Designing a minibinder against an archaeal acyltransferase

A protein surface that mixes hydrophobic side chains with lysines and other polar groups poses two problems at once: a partner has to cover the greasy parts without stranding the charges away from water. Here that surface belonged to an archaeal 1-acyl-sn-glycerol-3-phosphate acyltransferase, and the partner was a helical minibinder of 81 residues.

Target sequence: MESSKVYKSVCHMSNAYINKYVDISVSGQENLENLDGGIVAINHSRAGERSKDHLLVCSAFGKNIPIHYFVYNGLYKNPALRFVLNKTKQIPVNPGALNSKVNNKCFSLAREYLSRDDCVAIFPEGMSSNINNIERKRYYPGLAKLVIDSPNKPIIPVRVDTNFKDGGNFFIPDYDKASVVIGEPYYFFKDGDNVDNYLLPEVSKKELINITKTIMEEKVYSLESLI

Starting binder sequence: MSSEEIIEFLRNPPPERNGLSEEEYDMKMFFVVFAQFPNFTDEQFDDMFLHMYKGLYGEDAEFDEELYRKFKDAWQEIRRR

Computed backbone of the complex, before any changes:
């Protein structure tokens, strides 16, 4: 899909601001070569905060592949943010409601964008702020649902790490050092796998959360070793 | 287009272009976004304007100083209010 002028402008601005304010280290960009889109699975870089991780990933991916993020629907109440979010074709979501009308539409949009060989990105961590008790970290089921809905698209694991400094606002980050590691794309379903075993209603929400957890633990958090 | 016209656009952003070029409408809508953050410095505004302009008109587009001045004047007026 060809990027809009607004999308290109947003990417240009985010890259300029990231490079001005953040010492960013990017590895694994070669893993994006020859991709026909995919499902981008990303951690939150710090506890309880998520406002700028998408800018880091956008900067690391460059301008060549549009990324459609799942974005909290409440942000669309601001007319200026709604304009930018709509013009860049982001995907509104209510993260706690798997089968709501809004969320059914969001998965339909995600399938459409993936069919056009764009990327769809999701931050599946719920209560990621409890870094002192990893066993109690919670996950939304949405990543697993994307994977099952589009089994012919790869998962692109991405790990983001940042330091912390006081301050920041919408455009000025509350960190000045960041690492983005783009892992190897891979397919969750291999040749011979029976995808029908994962079709709803046969896959419970608990199973979707467990699949999401497994992907994050095995493919995203493990990228720490490559920092 | 005057600074007052840009400020009026900020108050009542139309949902459609209504005859404006896509670039001019998108520039004005980006200005609505910038107005949400009145504590930006003049340098931050200049950086944002330049990168937005290049994104809309192309990396090699000739810089439009008259357009820049109109948006900068409107920005400075908003900061004073």
């Amino acid at each position: 899909m060809e990027s809009s002028k607004v999308y290109k402008s947003v990417c240009h601005m985010s890259n300029a601001y990231i490079n001005k304010y953040v010492d960013i280290s990017v590895s694994g960009q070669e893993n994006l070569e020859n991709l026909d889109g995919g499902i981008v699975a990303i951690n939150h870089s710090r506890a309880g905060e998520r406002s700028k991780d998408h800018l880091l990933v956008c900067s690391a991916f460059g301008k060549n592949i549009p990324i459609h993020y799942f974005v909290y629907n409440g942000l669309y109440k601001n007319p200026a943010l709604r304009f930018v979010l709509n013009k860049t074709k982001q995907i509104p979501v209510n993260p706690g409601a798997l089968n709501s009308k809004v969320n059914n539409k969001c998965f339909s949009l995600a399938r459409e964008y993936l069919s056009r060989d764009d990327c769809v990105a999701i931050f599946p961590e719920g209560m990621s702020s409890n870094i002192n008790n990893i066993e109690r970290k919670r996950y939304y089921p949405g990543l697993a649902k994307l994977v099952i809905d589009s089994p012919n698209k790869p998962i692109i694991p991405v790990r983001v790490d940042t330091n912390f400094k006081d301050g920041g606002n919408f455009f000025i980050p509350d960190y000045d050092k960041a690492s983005v590691v783009i892992g190897e794309p891979y397919y969750f379903f291999k040749d011979g796998d029976n995808v029908d075993n994962y079709l709803l209603p046969e896959v419970s929400k608990k199973e979707l959360i467990n699949i999401t957890k497994t992907i994050m633990e095995e493919k995203v958090y493990s990228l720490e070793s490559l920092i | 287009m005057s600074s007052e016209e840009i400020i009026e656009f900020l108050r009542n952003p139309p949902p459609e272009r209504n005859g404006l070029s896509e670039e001019e409408y998108d520039m004005k809508m980006f200005f609505v976004v910038f107005a949400q953050f009145p504590n930006f410095t003049d340098e931050q505004f200049d950086d944002m304007f330049l990168h937005m302009y290049k994104g809309l008109y192309g990396e090699d587009a000739e810089f439009d100083e008259e357009l820049y001045r109109k948006f900068k004047d409107a920005w400075q007026e908003i900061r004073r209010r």

All structures and binding outcomes here were computed, and none was checked by experiment.

The first variant put alanine in place of the binder's Leu10, and computationally it bound far more favorably than the starting design. The start had no reliable placement on the target, and Ala10, in helix 1, made no lasting contact. The benefit was presumably indirect, perhaps through how the binder's own helices packed. This became the running best.

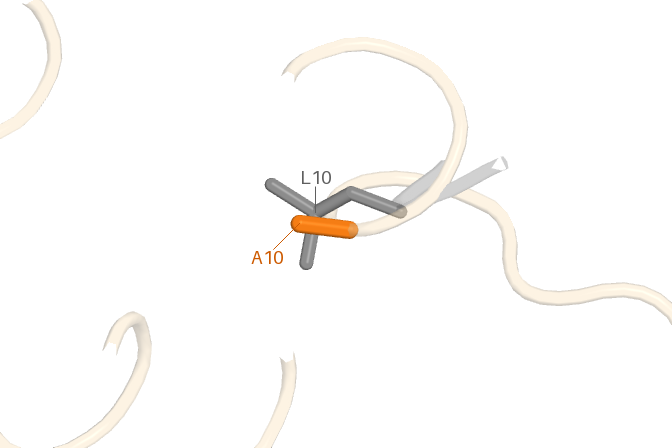
Alanine in place of Leu10, with the old side chain gray and the new one orange; target residues, blue in close-ups, are too distant to appear. The close-ups each come from a single predicted structure, whose polar contacts are dashed; the text follows the consensus of the predictions, so the two can differ.

Leucine in place of Asp26 made for a worse predicted binder. Both side chains lay against target Val6 and Phe83 from helix 2, but only aspartate formed a salt bridge with target Lys87. Binder Glu22 lost its bridge to that lysine too, suggesting that extra hydrophobic surface could not repay the lost charge pairing.

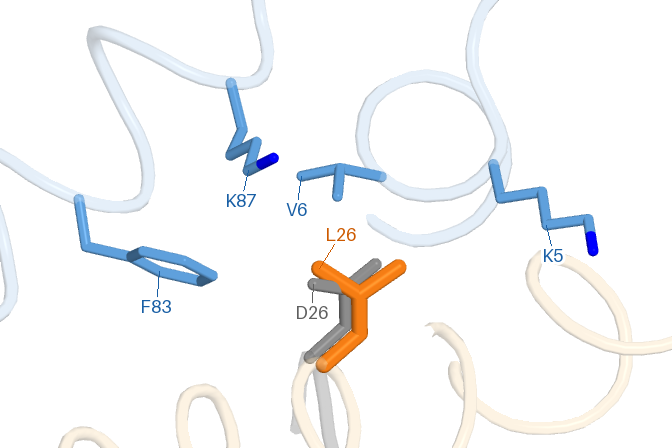
Leucine in place of Asp26, with target Lys5, Val6, Phe83 and Lys87.

Relative to the running best, threonine in place of Met29 was predicted to bind far worse. The methionine, in helix 2, had rested on target Phe83, and the variant could not be placed with confidence. Short, β-branched threonine probably offered both less reach toward the ring and less support for the helix.

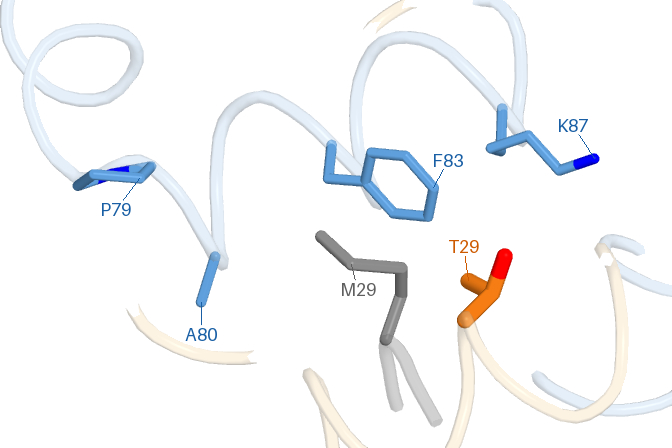
Threonine in place of Met29, with target Pro79, Ala80, Phe83 and Lys87.

With glycine in place of Asn39, variant and running best bound about the same in the model. This loop asparagine had touched and hydrogen-bonded to target Asn169. With glycine the binder shifted, and the backbone bonded to target Lys20 instead, apparently an even trade. The substitution was not kept.

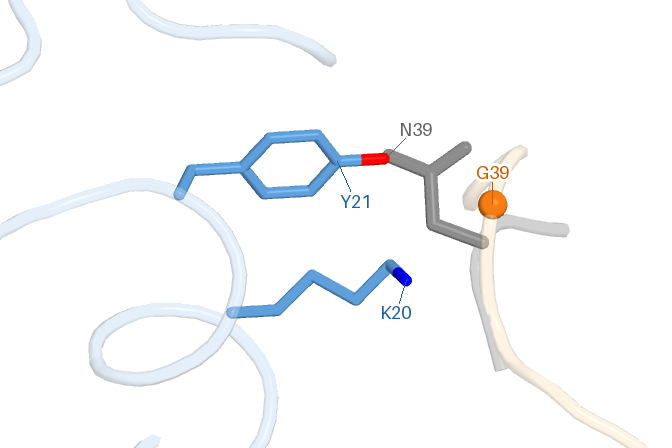
Glycine in place of Asn39, with target Lys20 and Tyr21 and the old binder overlaid on the new pose.

Tyrosine in place of His51 left predicted binding essentially unchanged. Either ring sat against target His12, Met13 and Ala16 from helix 3, so the larger one seemed to add nothing, and histidine stayed.

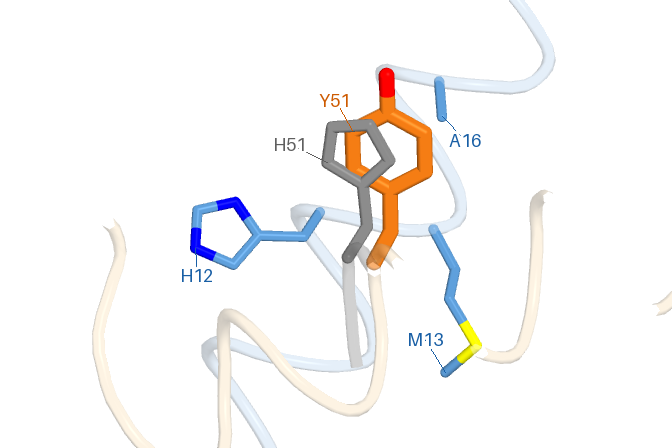
Tyrosine in place of His51, with target His12, Met13 and Ala16.

Versus the running best, the variant with glutamate in place of Leu20 was predicted to be the stronger binder. Neither side chain held a contact from this loop. Elsewhere, binder Phe34 and Met48 reached target Phe171, while binder Asp26 lost its bridge to target Lys87. A charged residue may have suited the loop better, with effects that spread to the interface. Glu20 joined Ala10 in the running best.

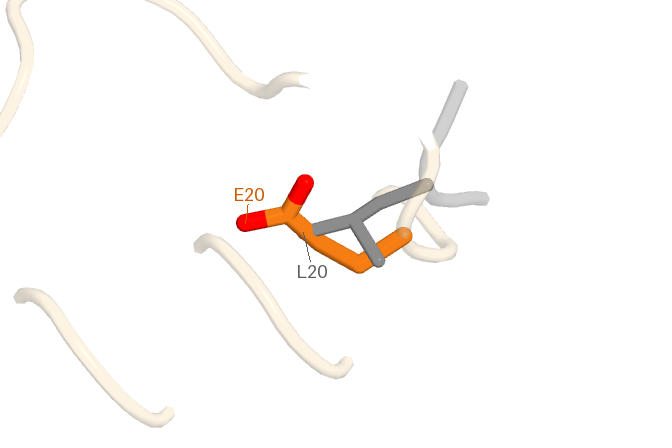
Glutamate in place of Leu20, with no target residue near enough to draw.

Computationally, the binder carrying tyrosine in place of Phe71 bound comparably to the running best. Neither ring engaged the target from helix 4. Binder Asp26 regained its salt bridge and binder Met48 came off target Phe171, and the change was not carried forward.

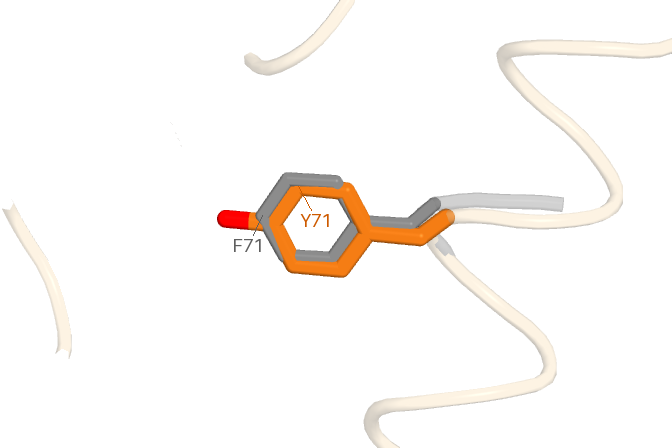
Tyrosine in place of Phe71, with no target residue near enough to draw.

Glutamate in place of Gly55 made for a worse binder in the prediction. The glycine, in helix 3, had only grazed the target, whereas glutamate pressed on target Lys5, Val6 and Lys8 and hydrogen-bonded to Ser9 and the backbone from Tyr7 to Ser9. But the binder shifted, and its Phe30 left target Val6, Val10 and Val84. The new polar contacts apparently came at the price of more valuable hydrophobic ones.

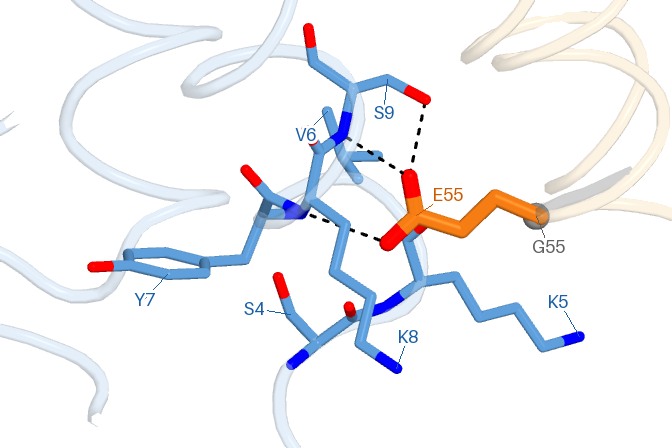
Glutamate in place of Gly55, with target Ser4 through Ser9 and the old binder overlaid on the new pose.

Relative to the running best, glutamate in place of Phe40 was expected to bind worse. The loop phenylalanine had covered target Phe171 and Ile172, and glutamate reached only Phe171. A carboxylate is costly to strip of water and was probably a poor partner for these greasy residues.

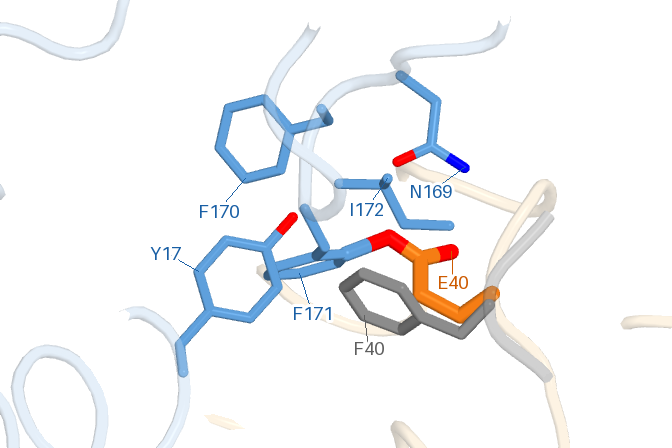
Glutamate in place of Phe40, with target Tyr17 and Asn169 through Ile172.

With glutamine in place of Leu56, modelled binding was about level with the running best. This helix 3 position kept its contact with target Lys5 and its backbone bond to Ser9, and added hydrogen bonds to target Ser9 and the Val6 backbone. Among other changes, binder Glu23 lost its bridge to target Lys5 and binder Phe30 left target Val10 and Met13. Gains and losses seemed to cancel, and leucine stayed.

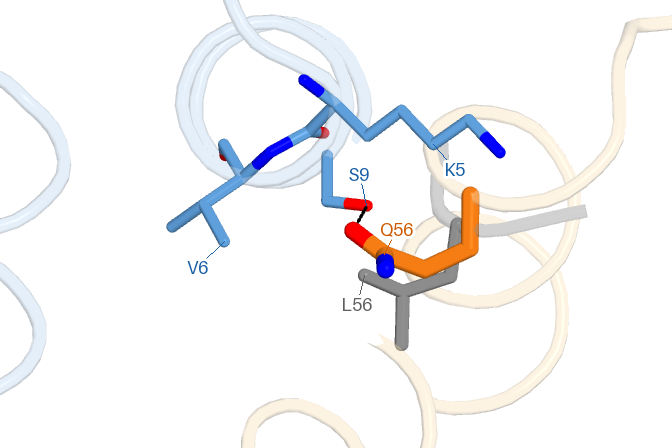
Glutamine in place of Leu56, with target Lys5, Val6 and Ser9.

Valine in place of Phe34 rendered the binder far less potent in predicted binding. From helix 2 the ring had spanned target Met13 and Phe171, while valine touched only Met13. The binder shifted and its Tyr25, Asp26 and Phe30 all lost contacts, suggesting that the ring had helped seat the helix.

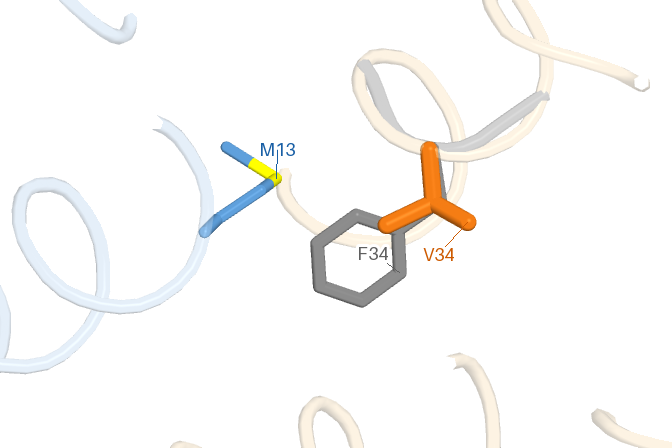
Valine in place of Phe34, with target Met13 and the old binder overlaid on the new pose.

The variant with arginine in place of Tyr25 was predicted to be much weaker than the running best. The tyrosine, in helix 2, had leaned on target Phe83, and arginine found no stable partner. Losing that aromatic pairing was the likely cause.

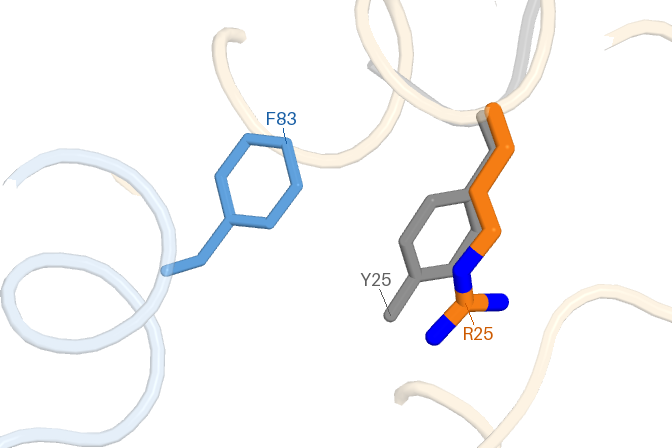
Arginine in place of Tyr25, with target Phe83.

Computationally, the binder carrying glutamine in place of Phe34 bound far less favorably than the running best. Glutamine merely brushed target Met13 and missed Phe171. The binder moved, and its Phe30 came away from target Val6, Val10 and Val84. A flexible amide evidently could not stand in for the ring.

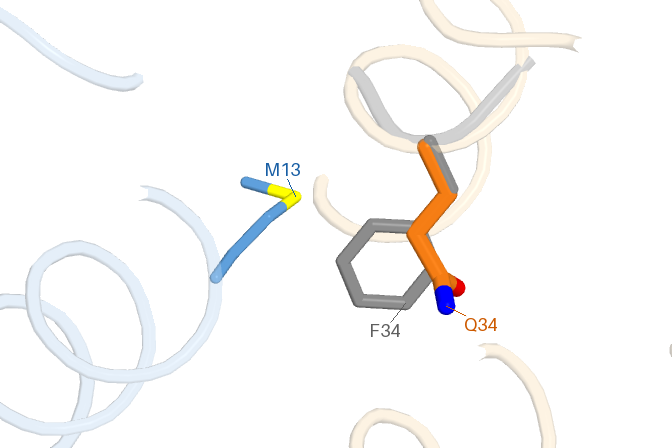
Glutamine in place of Phe34, with target Met13 and the old binder overlaid on the new pose.

Leucine in place of Gln36 made for a far worse predicted binder. The glutamine, at the end of helix 2, had hydrogen-bonded to target Asn78, which a leucine side chain cannot do. No dependable binding geometry emerged, so that bond may have helped fix the helix in register.

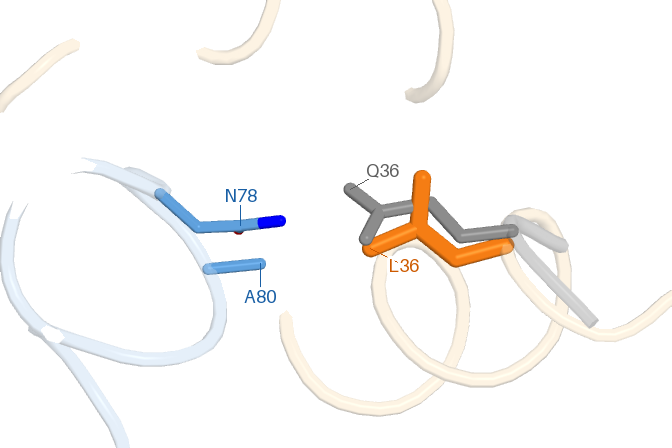
Leucine in place of Gln36, overlaid on the earlier pose, with target Asn78 and Ala80.

Relative to the running best, leucine in place of Phe34 was computed to bind far worse. Leucine still met target Met13, but neither it nor binder Met48 reached target Phe171. Taken with valine and glutamine, this suggested that the position needed the size or flat shape of the ring, beyond simple hydrophobicity.

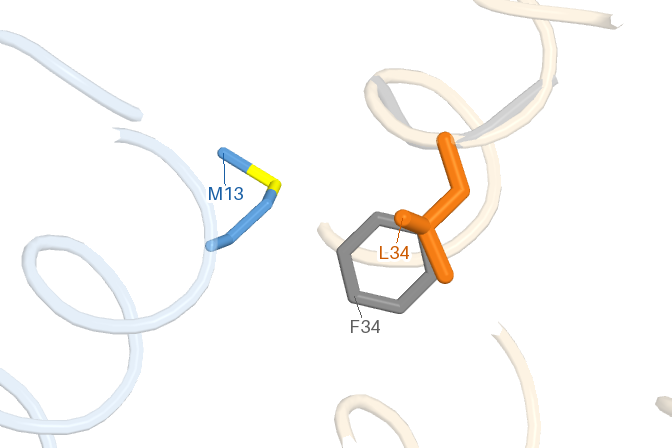
Leucine in place of Phe34, with target Met13 and the old binder overlaid on the new pose.

With glutamine in place of Phe37, the variant bound far more weakly than the running best in the model. From the loop after helix 2, phenylalanine had lain across target Asn169, Phe170 and Phe171. Glutamine kept only Phe171 and was probably too polar for this aromatic patch.

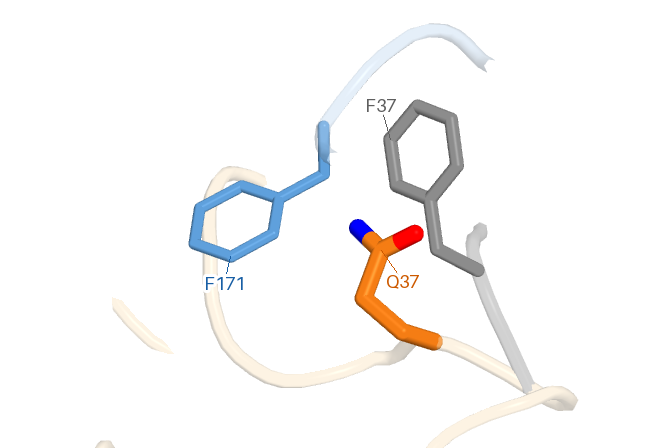
Glutamine in place of Phe37, with target Phe171 and the old binder overlaid on the new pose.

Isoleucine in place of Phe37 rendered the binder more potent in predicted binding. It gave up target Asn169 but held both Phe170 and Phe171. Binder Pro38 now met target Phe170, and binder Gln44 touched target Phe171 and hydrogen-bonded to Tyr21, although binder Phe34 lost Phe171. A smaller but still hydrophobic side chain may have let its neighbors settle closer. This became the running best.

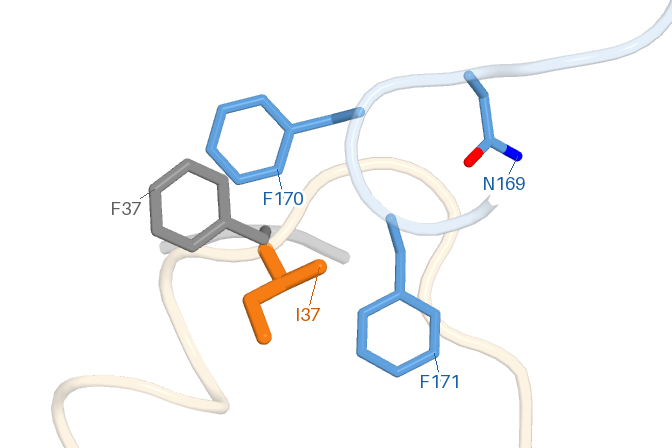
Isoleucine in place of Phe37, with target Asn169, Phe170 and Phe171.

Versus the running best, the variant with valine in place of Asn39 was predicted to be by far the weaker binder. It had no trustworthy placement, and the asparagine's by now glancing contact with target Asn169 did not explain why. Since glycine had been tolerated earlier, the loop may have needed a backbone conformation open to asparagine and glycine but difficult for valine.

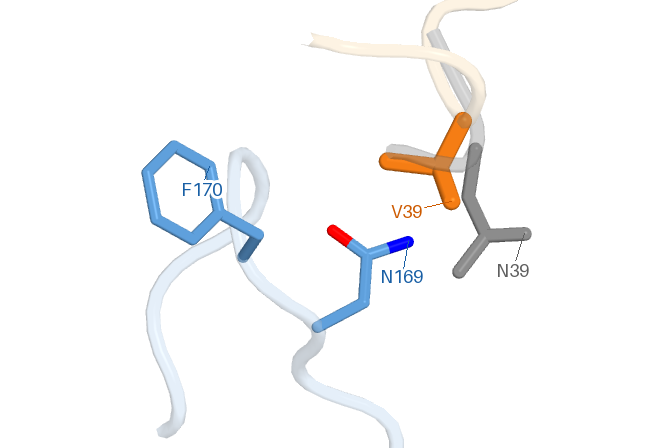
Valine in place of Asn39, overlaid on the earlier pose, with target Asn169 and Phe170.

The best design overall carried Ala10, Glu20 and Ile37. It had a confidently modelled interface and was predicted to bind far better than the start.

Final binder sequence: MSSEEIIEFARNPPPERNGESEEEYDMKMFFVVFAQIPNFTDEQFDDMFLHMYKGLYGEDAEFDEELYRKFKDAWQEIRRR

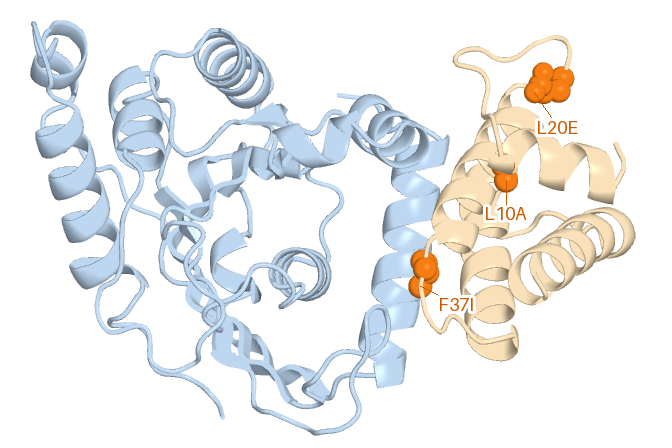
The final complex, with the target pale blue, the binder pale orange and the side chains that differ from the start as orange spheres.

The predictions favored a hydrophobic face on binder helix 2, with Tyr25 and Met29 on target Phe83, Phe30 among target Val6, Val10, Met13 and Val84, and the full ring of Phe34 on target Met13. In the following loop they favored nonpolar side chains against target Phe170 and Phe171, with isoleucine the best tried at 37 and phenylalanine preferred to glutamate at 40. Helix 3 covered the region around target Met13, accepting histidine or tyrosine at 51 and leucine or glutamine at 56. Polar pairs completed the interface: binder Gln36 with target Asn78, and binder carboxylates with target Lys5, Lys20 and Lys87.

The predictions disfavored polar replacements at binder positions 25, 29, 34, 37 and 40, smaller aliphatic residues at 34, leucine at 26 or 36, glutamate at 55 and valine at 39. They also rewarded alanine at 10 and glutamate at 20, neither of which made steady contact, so the residues behind the interface appeared to matter as well as those in it.